Biochemist: A histidine on one of the target's helices sits in the site, with both greasy and charged side chains around it. The target is the archaeal RNA polymerase subunit Rpo4, and the binder is an 89-residue minibinder.

Target: MSMSPDRFVPLAEVLDMIKAESESRELNTDQKIALDHSQKLVRLSTAKARELQEALSRLDFVSDAMACKIVDITPSHPDDIRVLFAKERLILEKDHIDQILEVIQEHQ

Starting binder: GLTEAEVLNIRLPLSSDFVALSLKIIFRRMQRMPSPKAKEVAKKYMEKFEKAMRENEGDEEKAAKALNELLMELLDNEPELIEEIERRR

Structural biologist: Every structure and effect here comes from computation, with nothing measured. Each trial mutates the baseline, meaning the best binder so far.

Biochemist: What is the expected outcome of R28I/D76P?

Structural biologist: Binding is likely much impaired. In binder helix 2, isoleucine keeps R28's packing against target D79 and V83 but cannot form its salt bridge to D79. In helix 4, proline forfeits the bridge to target K40 and may distort the helix. The binder shifts, and its first helix loses contacts.

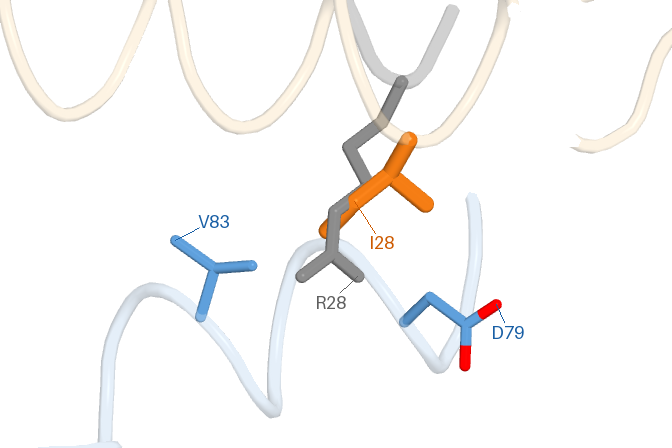
R28I beside target D79 and V83, with the old side chain gray, the new one orange and target residues blue. Each close-up shows one of several predicted models, with close polar atoms joined by dashes; some don't hold up in repeat predictions, and the text doesn't count them.

Biochemist: Is R11G/L75V worse at binding than the baseline?

Structural biologist: Yes, it is predicted to be worse. The binder's loop residue R11 hydrogen-bonds to the backbone of target V9, packs against V14 and pairs with D72; glycine only grazes A34. Valine still meets target K40, so I suspect the lost arginine. The pose also moves.

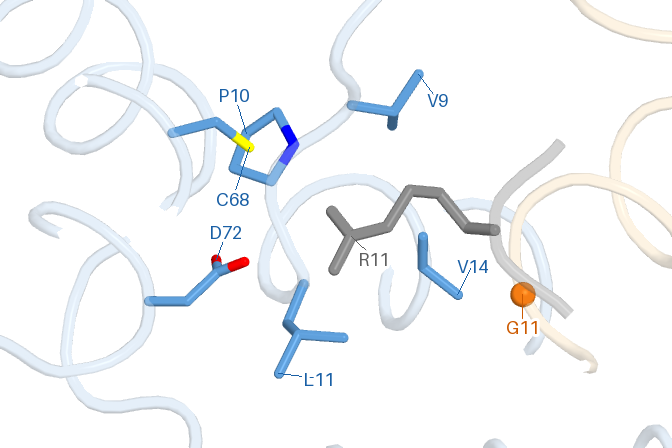
R11G with target V9, P10, L11, V14, C68 and D72.

Biochemist: Is I10G/K65R bad news for binding?

Structural biologist: No, the prediction is good news, and this becomes the baseline. Neither old residue holds a steady contact. R65, in helix 4, forms a salt bridge with target D30 and leans on I33, while G10 brings the loop near N28, D30 and Q31. The binder resettles, its L2 pairing backbones with target V9. Either mutation could be responsible.

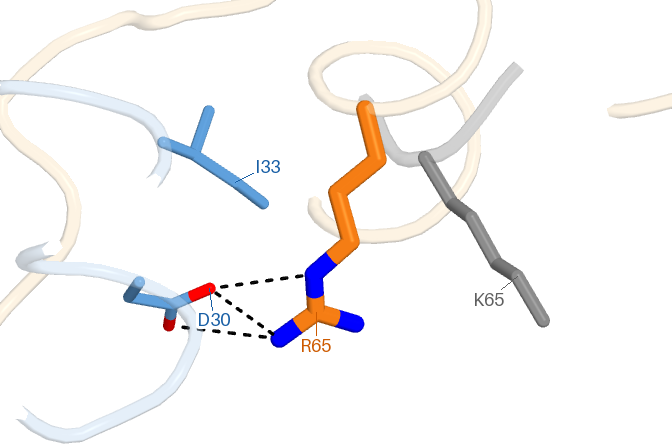
K65R with target D30 and I33.

Biochemist: Rate R28F/R29Y as positive, negative or null for affinity.

Structural biologist: Negative, most likely. Phenylalanine packs against target I73, D80, V83 and L84, and tyrosine hydrogen-bonds to the I73 backbone. But the arginines' salt bridges to D79 and D80 disappear. This acidic patch seems to prefer positive charge to aromatic bulk.

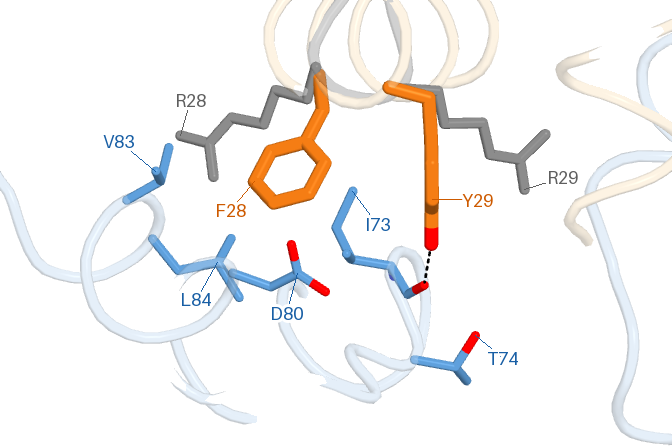
R28F/R29Y, with the old binder laid onto the new pose, near target I73, T74, D80, V83 and L84.

Biochemist: Is P13F/E86M predicted to bind more strongly?

Structural biologist: No, it appears to bind far more weakly. The loop proline nestles against target L11, V14 and A34, whereas phenylalanine ends up against D30, perhaps too large for that hydrophobic niche. In helix 5, methionine gives up the salt bridge to target R43.

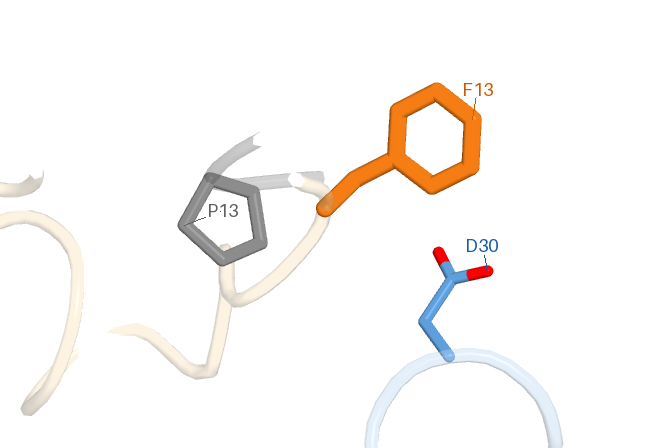
P13F, with the old binder laid onto the new pose, beside target D30.

Biochemist: What do you expect from P13N/I25A?

Structural biologist: Much weaker binding, by the prediction. Polar asparagine also leaves the proline's niche, just brushing target D30. In helix 2, I25 rests against target I73, D80 and V83, and alanine scarcely reaches the first two. Two hydrophobic contact points go together, so their shares are unclear.

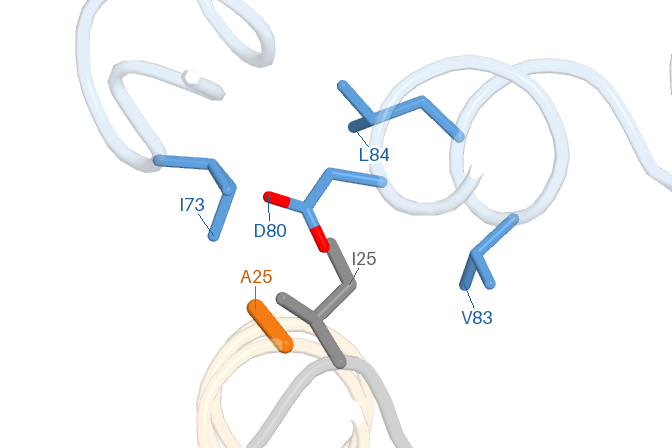
I25A with target I73, D80, V83 and L84.

Biochemist: Does E4V/A5R/R65Y/L75V bind worse than the baseline?

Structural biologist: No, it is predicted to bind better, and all four mutations carry forward. In helix 1, two marginal positions engage: V4 packs against target R7 and V9 and pairs backbones with R7, while R5 gains a backbone hydrogen bond and a salt bridge to D6. Y65 swaps the bridge to target D30 for a hydrogen bond, keeping I33. Position 75 moves from target L41 to K40, and binder G10 gains a backbone bond to target N28. L75V has now appeared in both a loss and a gain, so its own effect is unresolved.

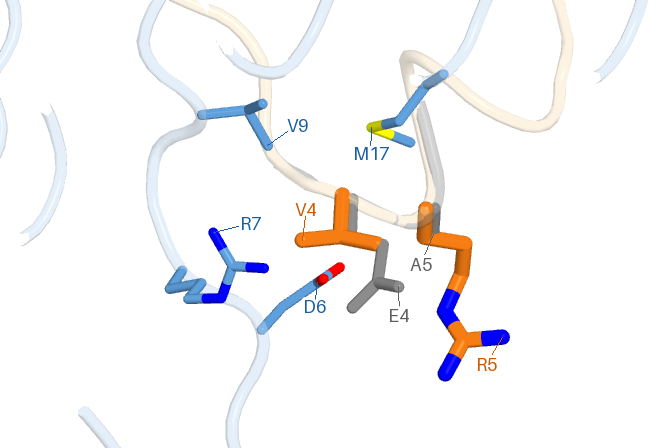
E4V/A5R with target D6, R7, V9 and M17.

Biochemist: Does V4I/L71E spell trouble for binding?

Structural biologist: Yes, the modelled binding is weaker. Isoleucine retains the backbone pairing with target R7. Glutamate, in helix 4, still touches target L41 and hydrogen-bonds to H37, but binder N68 loses its own bond to that histidine. Placing a charge against a leucine may be the cost.

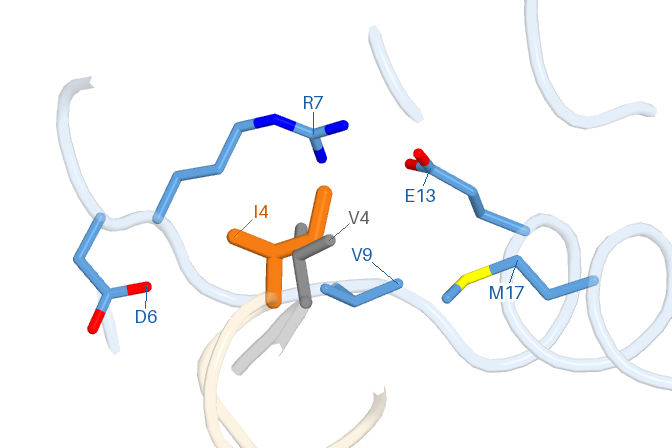
V4I with target D6, R7, V9, E13 and M17.

Biochemist: Is G10L/L14F positive, negative or null for affinity?

Structural biologist: Strongly negative, most likely. Leucine reaches target I18 but loses the backbone bond to N28, and helix 1 sheds contacts with target D6 and V14. Phenylalanine keeps L14's partners, target L11 and H37. The loop may need glycine's conformational freedom, though the larger ring could also crowd it.

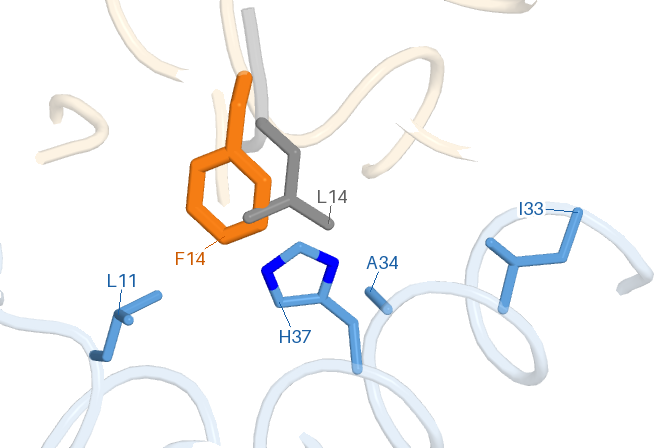
L14F with target L11, I33, A34 and H37.

Biochemist: Is L14K/Y65P predicted to bind more strongly?

Structural biologist: No, it looks far weaker. Lysine abandons target L11 and H37, as a charge might at a greasy spot, and only skims D30 and A34. Proline loses both of tyrosine's partners, target D30 and I33, and is ill suited to a helix. The binder slips into another pose.

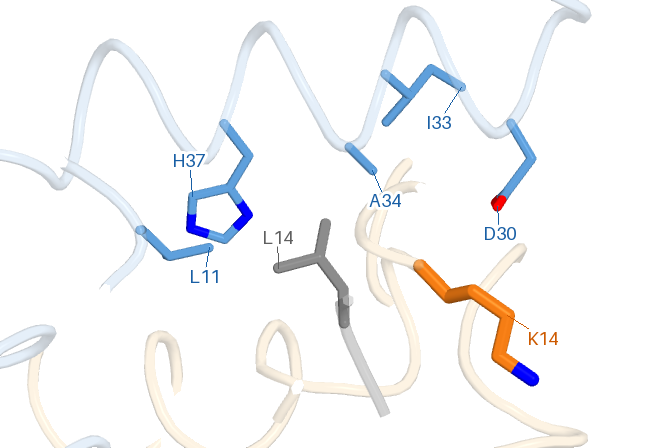
L14K with target L11, D30, I33, A34 and H37.

Biochemist: Give me the expected outcome of L14I/L21I.

Structural biologist: Likely comparable, so the baseline stays. I14 keeps target H37 but loses L11. In helix 2, I21 keeps target L84 and trades V83 for I73. Both swaps preserve size and hydrophobicity, which probably explains the tolerance.

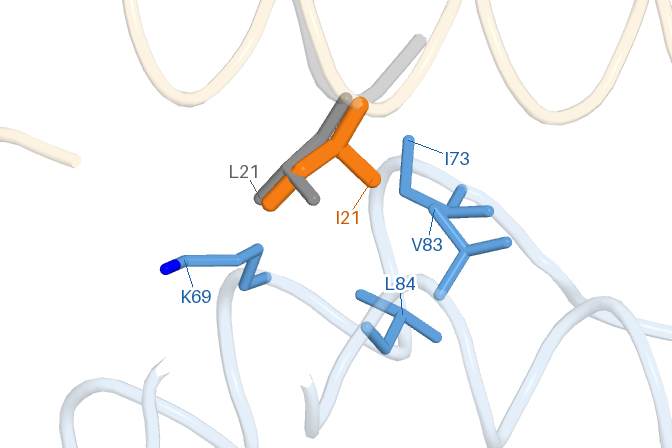
L21I with target K69, I73, V83 and L84.

Biochemist: Is N68K/L71E a worse binder?

Structural biologist: Yes, far worse in the prediction. Lysine drops N68's hydrogen bond to target H37 and lies against I33. Glutamate bonds to H37 but leaves L41. In both L71E trials, that new bond fails to rescue the design.

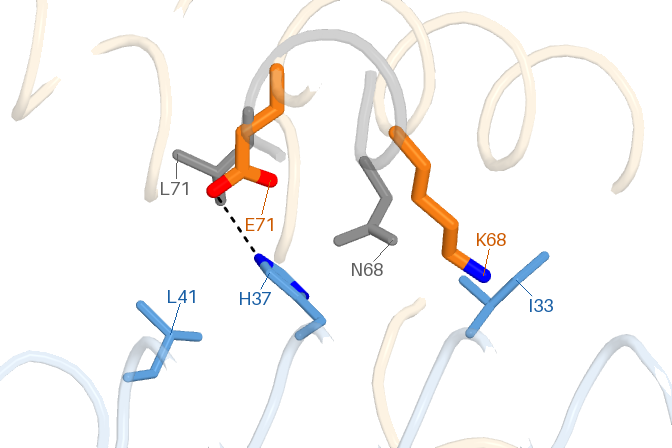
N68K/L71E with target I33, H37 and L41.

Biochemist: Is V75A/D76E bad news for the interface?

Structural biologist: Yes, very bad news for predicted binding. Both helix 4 residues hold target K40, valine by packing and aspartate by a salt bridge. Alanine hardly reaches it, and glutamate makes no lasting contact. Keeping the charge seems insufficient when the geometry changes.

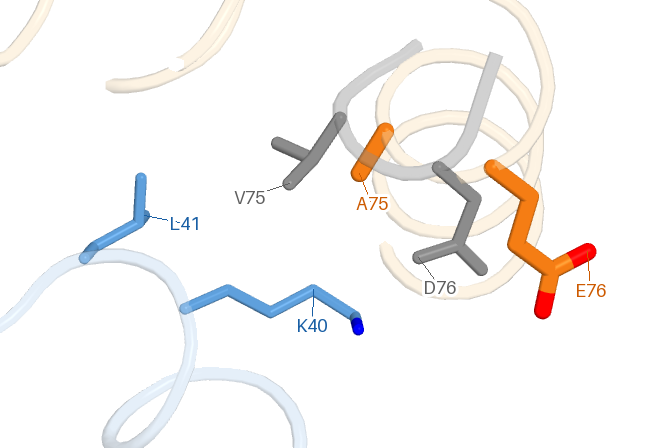
V75A/D76E with target K40 and L41.

Biochemist: How do you rate F18Y/Y65M for affinity?

Structural biologist: Probably negative. In helix 2, tyrosine retains F18's packing against target L11, D72 and I73 and adds a hydrogen bond to H37. Methionine loses the bond to target D30 and only brushes I33. That loss is a plausible cause, though burying a hydroxyl could cost something too.

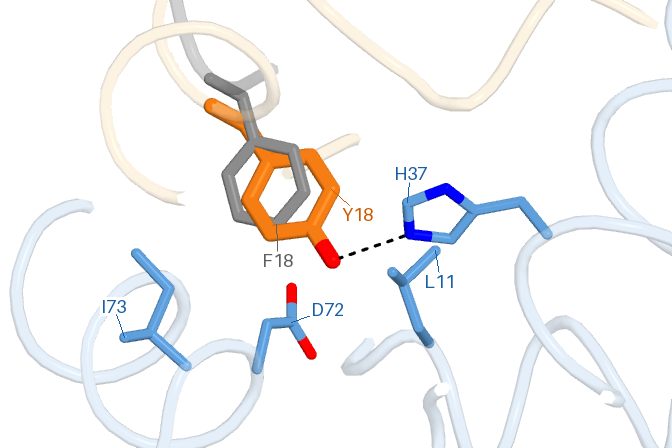
F18Y with target L11, H37, D72 and I73.

Biochemist: Should R5A/P13N/I25A/R32Q bind more strongly?

Structural biologist: No, it is predicted to be far weaker, with no reliable placement of the binder, so I cannot describe new contacts. It repeats the damaging P13N/I25A pair and removes the charges that link R5 to target D6 and R32 to target D79 and D80.

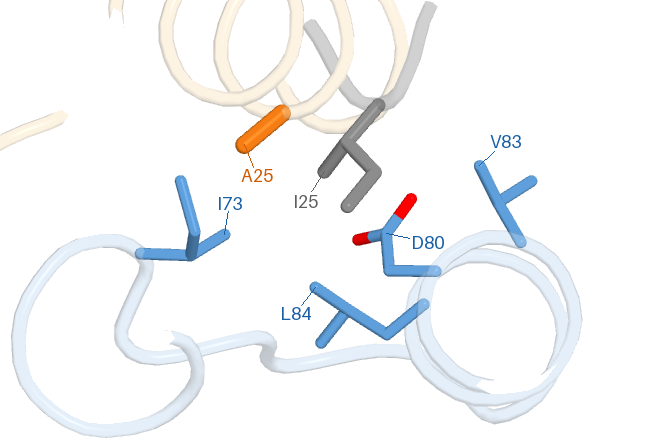
I25A with target I73, D80, V83 and L84.

Biochemist: What outcome is expected for V4R/L12K?

Structural biologist: Binding is likely much impaired. R4 finds a salt bridge with target E13 and touches M17, but loses the backbone pairing with R7 and sits near its like charge. In the loop, K12 replaces leucine's packing against target D30 and I33 with a backbone bond to D30. Both positions probably prefer nonpolar side chains.

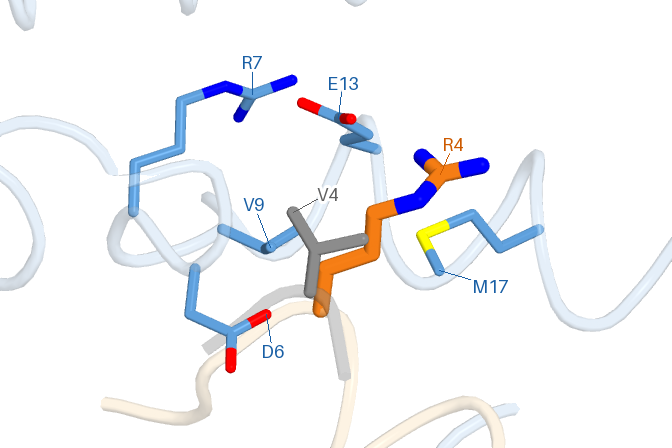
V4R with target D6, R7, V9, E13 and M17.

Biochemist: Is G1A/L21A worse at binding than the baseline?

Structural biologist: No, it is predicted to be better, and it becomes the baseline. Where glycine grazes target F8, the N-terminal alanine packs against F8 and C68, and binder T3 joins in at F8. A21 gives up leucine's packing against target V83 and L84, only brushing I73 and V83, while binder K24 gains contact with V83. The contacts don't show whether the smaller residue helps or is merely tolerated.

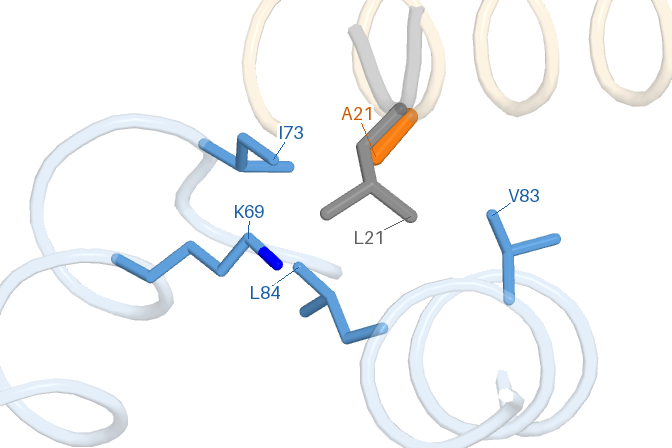
L21A with target K69, I73, V83 and L84.

Biochemist: Which design is best overall?

Structural biologist: That one, carrying G1A/E4V/A5R/I10G/L21A/K65Y/L75V. Its predicted binding is far better than the starting binder's, and its interface is modelled with confidence.

Final binder: ALTVREVLNGRLPLSSDFVAASLKIIFRRMQRMPSPKAKEVAKKYMEKFEKAMRENEGDEEKAAYALNELLMELVDNEPELIEEIERRR

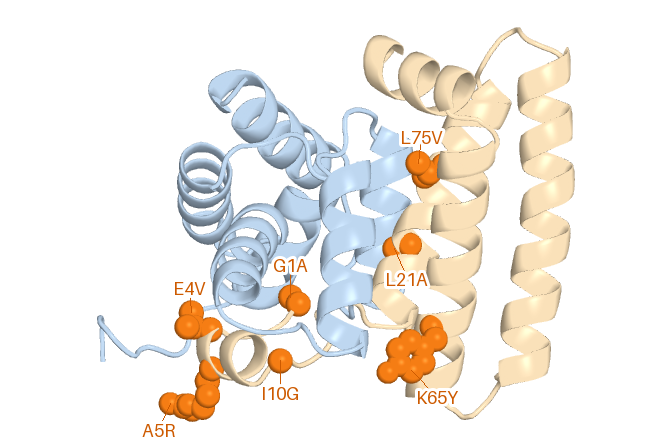
The final complex, with the target pale blue, the binder pale orange and side chains that differ from the start as orange spheres.

Biochemist: So what does this target want from a binder?

Structural biologist: Because the mutations come in groups, each preference is an inference. The predictions favor an N-terminus lying along target D6 to V9, with small nonpolar residues at binder positions 1 and 4 and arginine at 5. In the loop they favor glycine at 10, leucine at 12, proline at 13 against target L11, V14 and A34, and leucine or isoleucine at 14.

Helix 2 does best with hydrophobic F18 and I25 against target I73, and arginines at 28, 29 and 32 facing target D79 and D80; position 21 can be small. Helix 4 is favored with Y65 bonding to target D30, N68 to target H37, L71 against target L41, and V75 and D76 holding target K40. In helix 5, E86 pairs with target R43.

The predictions argue against charges at binder positions 4, 12, 14 and 71, prolines at 65 and 76, bulk at 10 and 13, and trading away the salt bridges to the target's acidic patch.